# Reading side-chain replacements in a minibinder against a recombination enhancement function domain protein

The target is the recombination enhancement function domain protein from Enterobacteriaceae.

Target sequence: MSASTKNHLNVQYLPFPKRSPPTTEERRIANALGALPCIACYMPGVISNEVSLHHIAGRTAPGCHKKQLPLCRWHHQHAAPAEVREKYPWLVPVHADGVVGSKKEFTLLNKSEMELLADAYEMANIMH

Starting binder: MTPLEKRIVKLMRELGFDDIQISVALRRRNILIYYLKVKRAKKRKKGEINENFKEIEKILKILQ

Structure prediction before any mutation:
Amino acid sequence: MSASTKNHLNVQYLPFPKRSPPTTEERRIANALGALPCIACYMPGVISNEVSLHHIAGRTAPGCHKKQLPLCRWHHQHAAPAEVREKYPWLVPVHADGVVGSKKEFTLLNKSEMELLADAYEMANIMH
Amino acid sequence: MTPLEKRIVKLMRELGFDDIQISVALRRRNILIYYLKVKRAKKRKKGEINENFKEIEKILKILQ
Repeated sequence: MSASTKNHLNVQYLPFPKRSPPTTEERRIANALGALPCIACYMPGVISNEVSLHHIAGRTAPGCHKKQLPLCRWHHQHAAPAEVREKYPWLVPVHADGVVGSKKEFTLLNKSEMELLADAYEMANIMH
Repeated sequence: MTPLEKRIVKLMRELGFDDIQISVALRRRNILIYYLKVKRAKKRKKGEINENFKEIEKILKILQ
């Protein structure tokens, strides 16, 4: 048996934790949140309408589908070009992209994720 | 807008900031302070101690 990155001696593949499918209510909430502009850009008054939903608590925790932020690509997962970030220092992703971004840096230059969630719920007129 | 906000907008336009930068600075005090400190530092390095430099320092004193 060659030295490989995979084990095939009588070892069962461990299942990945399955993501919980959203309930009907969670789907309704996610659709409402996904119709908003980037909530991080909106707080300082900038409208950016091309968003994706960021799961604050990940995809496996109970109630996770109710805790999503509509974020533009520069606030979600991708570092903006350095020249853009020099001009607009709050454009840092909540998911680190190399050395740029992180939950901490995003919170420092924008607002906490839970505060932004409350703002998104208010803007979408979502009860609870 | 308040008189202070009008003063800030005027200064930022004279310093070459765009409307997005100005809008964000008016809503986020830490971003406004960052922009003004960067411009102050660049002007000090170039020796540009002009009316805009003096206005930057006055506004930073108000904000701090």

All structures here are predictions, and every verdict on binding is computed from them rather than measured.

## Step 1: I20F

I20F versus the starting binder: predicted binding is better. In the binder's second helix, I20 rests against target Y88 and W90. Phenylalanine keeps both and also reaches target P44 and V46, so the larger ring probably covers this nonpolar patch more fully. This variant becomes the template, meaning the best design so far, on which further replacements are made.

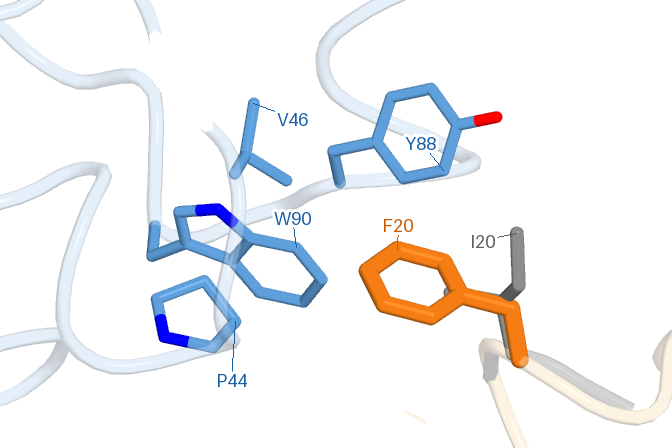
I20F beside target P44, V46, Y88 and W90, with the old binder overlaid on the new pose, the old side chain gray, the new one orange and target residues blue. These views use one predicted model apiece and draw its polar contacts as dashes; a bond that most other predictions lack is treated as absent in the text.

## Step 2: F20L and Q21R

The predicted effect of F20L with Q21R is sharply reduced engagement, and the variant cannot be placed reliably on the target. Leucine removes the ring just gained, while arginine displaces a glutamine that hydrogen-bonds to the backbone of target K87. Either loss could be responsible, and neither replacement is kept.

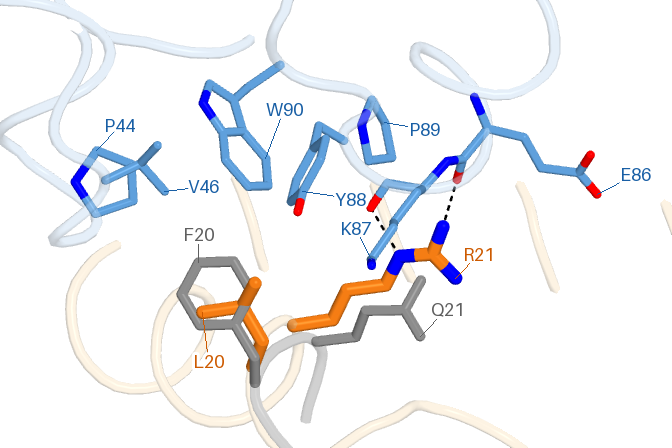
F20L and Q21R near target P44, V46, K87, Y88 and W90.

## Step 3: I31K

I31K in the binder is expected to lower affinity greatly. In the third helix, I31 nestles against target P89, W90 and L109; with lysine, no convincing complex emerges. Putting a charge among those nonpolar groups is plausibly costly in this template, which stays unchanged.

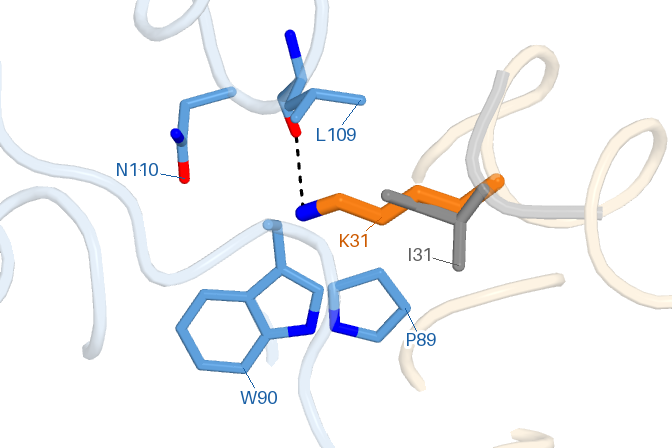
I31K with target P89, W90, L109 and N110.

## Step 4: V24I and I31K

If V24I and I31K are applied together, predicted binding goes far down. Binder V24, in the second helix, touches target W90. An extra carbon there does not make up for the lysine, and the binder's placement is again uncertain. Both are dropped, with V24I's own effect unknown.

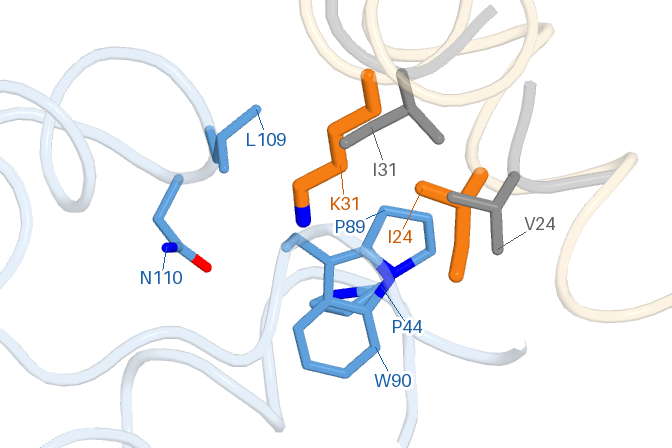
V24I and I31K among target P44, P89, W90 and L109.

## Step 5: R28H and R29K

The R28H/R29K variant is predicted to engage the target more strongly than the template does. Binder R28, in the loop between the second and third helices, hydrogen-bonds to the backbone of target L109 and N110. Histidine instead lies against target M43 and bonds to its backbone. Binder R27 also gains a bond to that backbone, and binder V24 picks up target P44.

Position 29 has no consistent contact before or after, so histidine looks the likelier contributor, though the pair is never separated. Both enter the template.

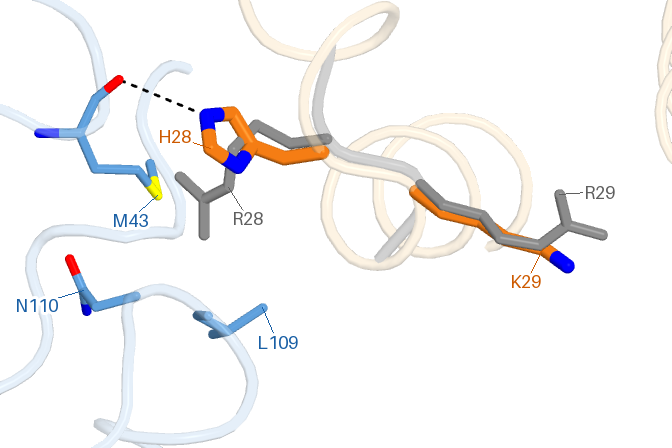
R28H and R29K with target M43, L109 and N110.

## Step 6: Q21A and A25S

For predicted binding, Q21A with A25S is very harmful, leaving no dependable bound arrangement. Both sit in the second helix. Alanine cannot supply the glutamine's hydrogen bond to the target K87 backbone, whereas binder A25 has no regular partner to lose. That casts suspicion on Q21A without isolating it. The template stands.

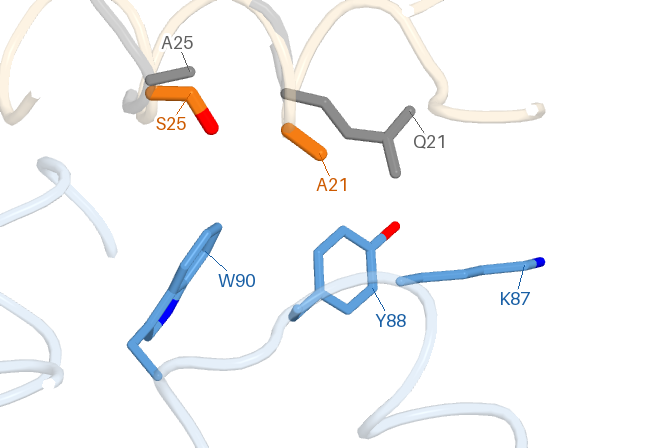
Q21A and A25S beside target K87, Y88 and W90.

## Step 7: E14R and I31K

E14R plus I31K versus the template: predicted binding is far worse. Binder E14, in the first helix, makes no lasting target contact, while I31 still meets target P89, W90 and L109. The variant has no trustworthy placement and is discarded. Given step 3, the lysine may be explanation enough.

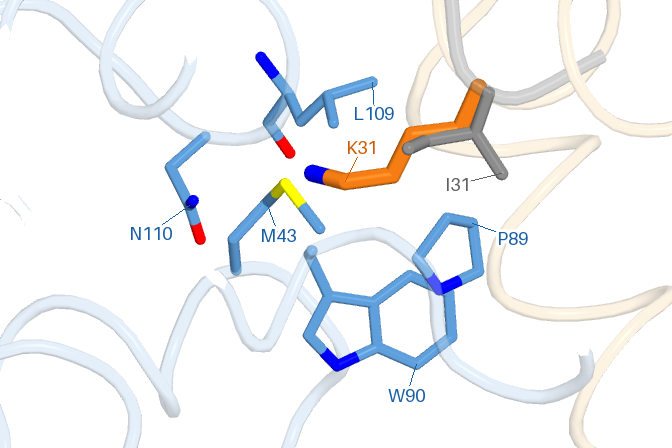
I31K overlaid on the earlier pose, near target M43, P89, W90 and L109.

## Step 8: Q21A and I31K

The computed effect of Q21A with I31K is much weaker engagement. The pair removes both a hydrogen bond to the target K87 backbone and the isoleucine lying against target P89, W90 and L109. Disturbing both contacting helices may be why no clear binding mode appears. Neither is carried forward.

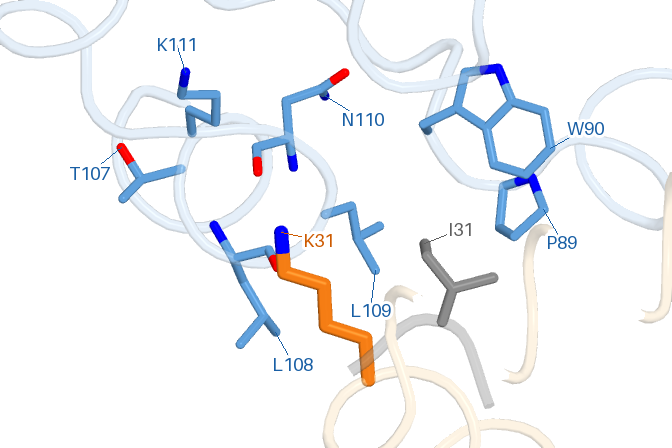
I31K superimposed on the earlier pose, with target P89, W90 and T107 through K111.

## Step 9: V24Y and H28L

V24Y and H28L together are expected to lower affinity severely, and the complex is poorly defined. Tyrosine may be too bulky where valine fits against target P44 and W90, and leucine's side chain cannot reproduce histidine's hydrogen bond to the target M43 backbone. The template keeps V24 and H28.

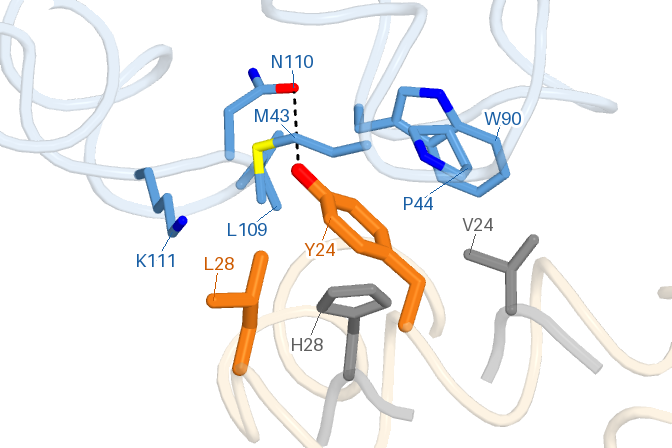
V24Y and H28L near target M43, P44, W90 and L109.

## Step 10: F17A and I31K

If F17A and I31K are applied together, predicted binding goes up. Where isoleucine leans on target P89, W90 and L109, lysine lies along W90 and hydrogen-bonds to the L109 backbone, a job suited to its hydrocarbon stem and polar tip. Binder Y34 gains target W90 and E105, and binder Q21 settles against target K87. In exchange, binder F20 leaves target W90, and binder R27 and H28 lose their bonds to target M43.

Binder position 17, in a loop, has no persistent contact as either residue, so the contacts do not explain why lysine is now accommodated. Removing the ring might let the helices sit differently, but F17A is never tested alone. Both replacements join the template.

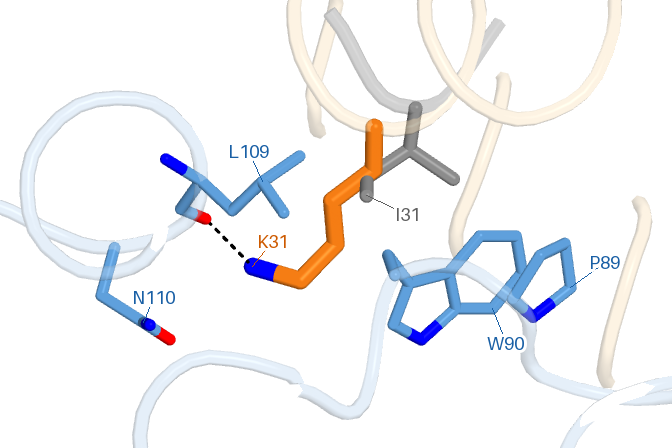
I31K alongside target P89, W90, L109 and N110.

## Step 11: N30T

The N30T variant is predicted to engage the target far less strongly than the template does. N30, early in the binder's third helix, touches target L108 and hydrogen-bonds to its backbone. Threonine keeps the bond but loses the packing, suggesting that its shorter, branched shape fits less well. Asparagine stays.

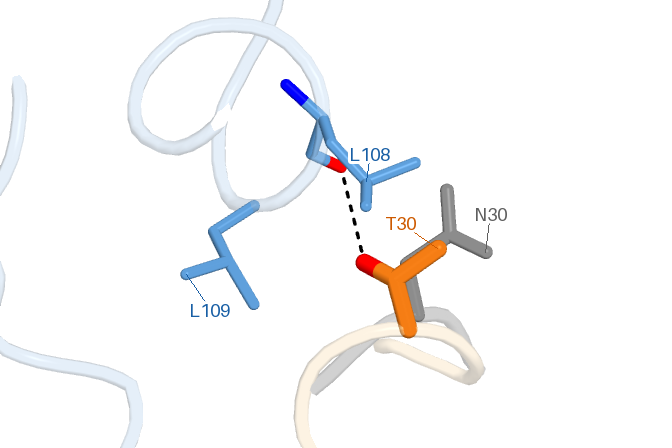
N30T next to target L108 and L109.

## Step 12: H28L

For predicted binding, H28L alone is very harmful, and no reliable complex results. In this template, binder H28 only grazes target M43 and P44, so direct contacts hardly account for the drop. An effect on the loop's shape is possible. Histidine is retained.

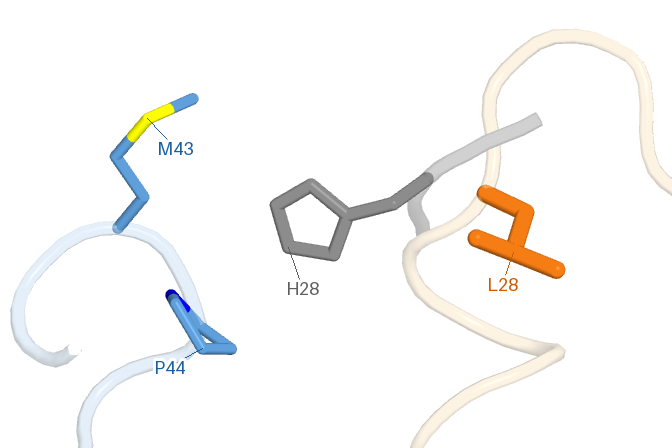
H28L overlaid on the earlier pose, beside target M43 and P44.

## Step 13: V24E

V24E versus the template: predicted binding is worse. Glutamate still meets target P44 and W90, but a carboxylate probably suits those rings less than valine does. Despite some new packing elsewhere, binder K31 loses its bond to the target L109 backbone, binder Y34 leaves target W90, and binder K39 loses a salt bridge with target E86. Valine stays.

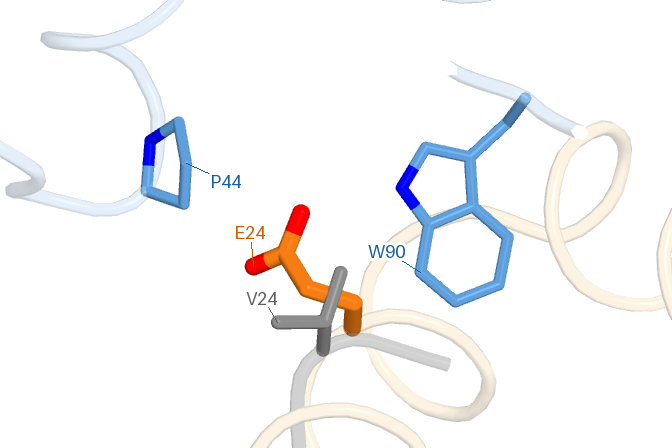
V24E against target P44 and W90.

## Step 14: K42Y

The modelled effect of K42Y is greatly reduced engagement, with the binder's position left unresolved. K42, farther along the binder's third helix, forms a salt bridge with target E86. Neutral tyrosine cannot replace that charge pairing, which likely helps hold this part of the helix against the target. The replacement is dropped.

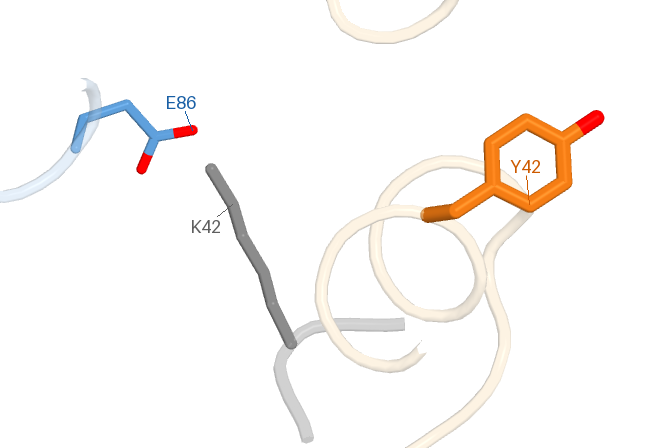
K42Y superimposed on the earlier pose, with target E86.

## Step 15: N30A and Y35L

N30A and Y35L in the binder are expected to lower affinity steeply. Alanine gives up asparagine's bond to the target L108 backbone, and leucine removes a third-helix ring resting on target P89 and W90. No credible docking remains, and either change could be the cause. Neither is kept.

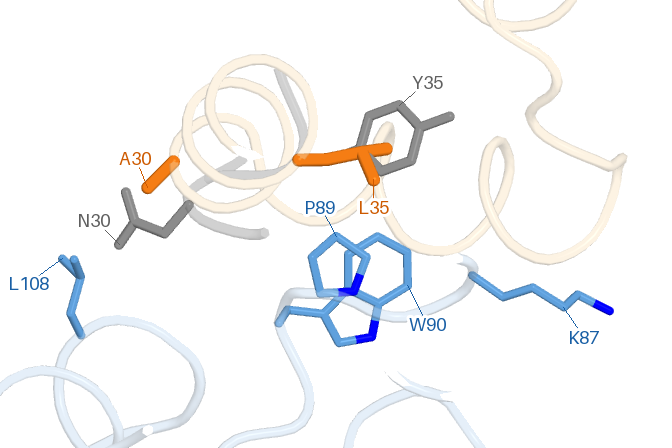
N30A and Y35L overlaid on the earlier pose, near target K87, P89, W90 and L108.

## Step 16: Y35W

If Y35W is applied, predicted binding goes down. Tryptophan touches target P89 and W90 just as tyrosine does, so the contacts leave the decline unexplained. The larger ring may simply fit less comfortably, and the template keeps tyrosine.

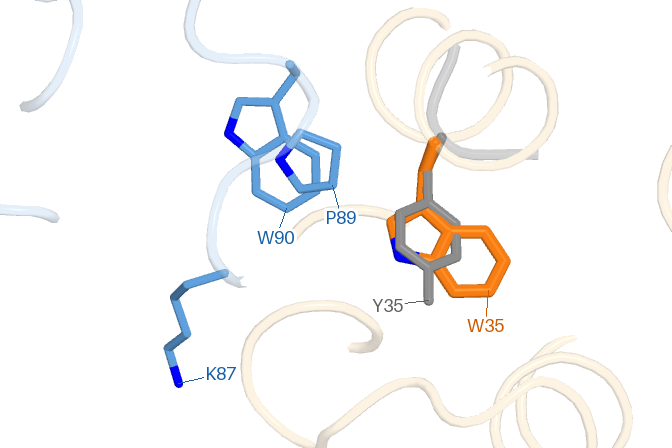
Y35W beside target K87, P89 and W90.

## Step 17: V24L and K31R

The V24L/K31R variant is predicted to engage the target less strongly than the template does. Leucine keeps target P44 and W90 and adds Y88. Arginine preserves lysine's contacts while adding packing on target L109 and a hydrogen bond to target N110. Binder A25 and H28 gain contacts too.

However, binder F20 loses target V46, and binder Y34 loses target E105. The longer side chains may buy new contacts at the expense of the overall fit. Both are set aside.

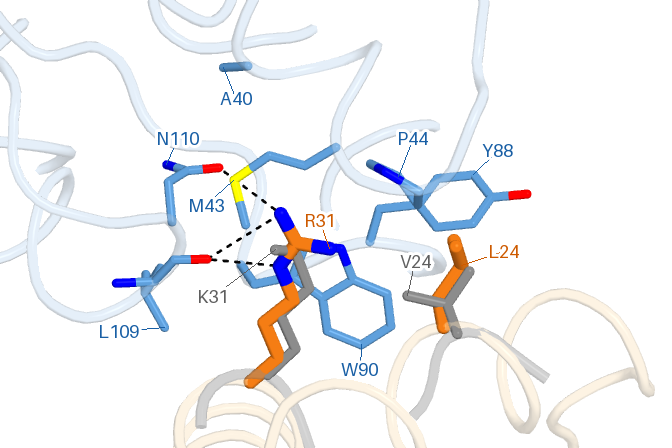
V24L and K31R among target P44, Y88, W90, L109 and N110.

## Step 18: Q21R and Y35E

For predicted binding, Q21R with Y35E is very harmful, and the variant finds no well-defined seat. Binder Q21 fits against target K87 and Y88 while bonding to the K87 backbone, a geometry arginine may be too long to copy. Glutamate trades the ring on target P89 and W90 for a charge. Their effects cannot be separated, and the template is unchanged.

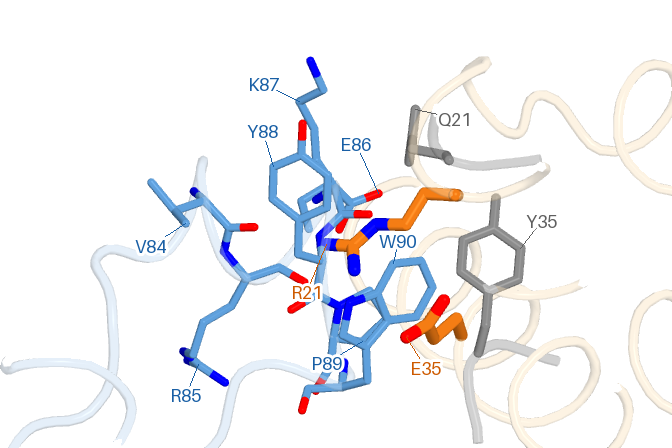
Q21R and Y35E overlaid on the earlier pose, along target V84 through W90.

## Step 19: F20I and K31L

F20I plus K31L versus the template: predicted binding is far worse. Isoleucine keeps target Y88 but loses V46, while leucine touches target W90 and L109 without lysine's backbone bond. The binder shifts, gaining a bond from its D18 to target Y88 and contact between its R27 and target P44. Meanwhile, binder N30 leaves target L108 and binder Y34 leaves target W90. Either replacement might drive the shift, and neither is kept.

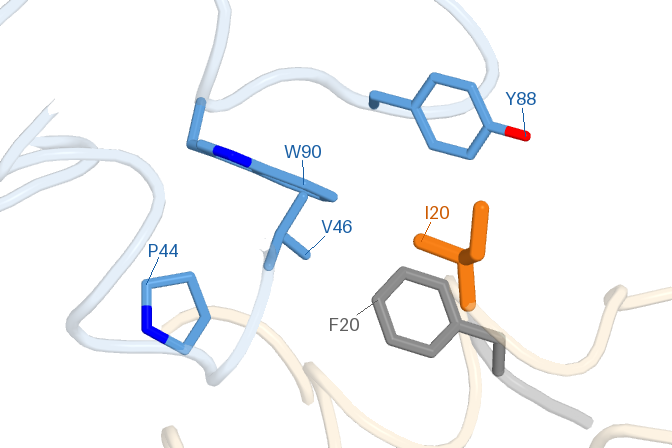
F20I with target P44, V46, Y88 and W90.

## The resulting design

The best design is the template from step 10. It carries F17A, I20F, R28H, R29K and I31K, has a confidently modelled interface, and is predicted to bind far better than the starting binder.

Final binder: MTPLEKRIVKLMRELGADDFQISVALRHKNKLIYYLKVKRAKKRKKGEINENFKEIEKILKILQ

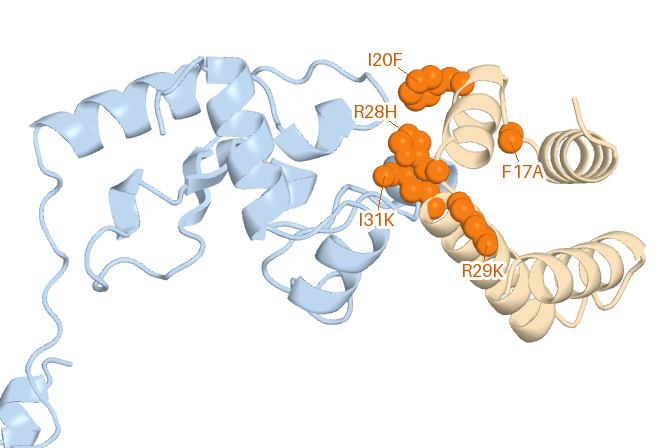
The whole final complex, with the target pale blue, the binder pale orange and side chains that differ from the start as orange spheres.

## What this target wants from a binder

The predictions favor well-fitted nonpolar side chains over the target's loop residues P44, V46, Y88, P89 and W90. On the binder, that means phenylalanine at 20, compact valine at 24 and tyrosine at 35. Binder Y34 and V38 extend this surface, though neither is varied.

Around it, they favor polar side chains that reach the target backbone: binder Q21 to target K87, N30 to target L108 and K31 to target L109. Lysine at 31 depends on context, coming out ahead only alongside F17A. Binder K39 and K42 supply positive charge for target E86, and binder D18 pairs with target K87; of these, only K42 is tested.

The predictions argue against an acid at binder position 24, threonine at 30, tryptophan at 35 and tyrosine in place of the charge at 42. Leucine at 28 is also disfavored, even though histidine there makes little contact. Every variant that gives up Q21 or F20 fares much worse, although each carries a second replacement.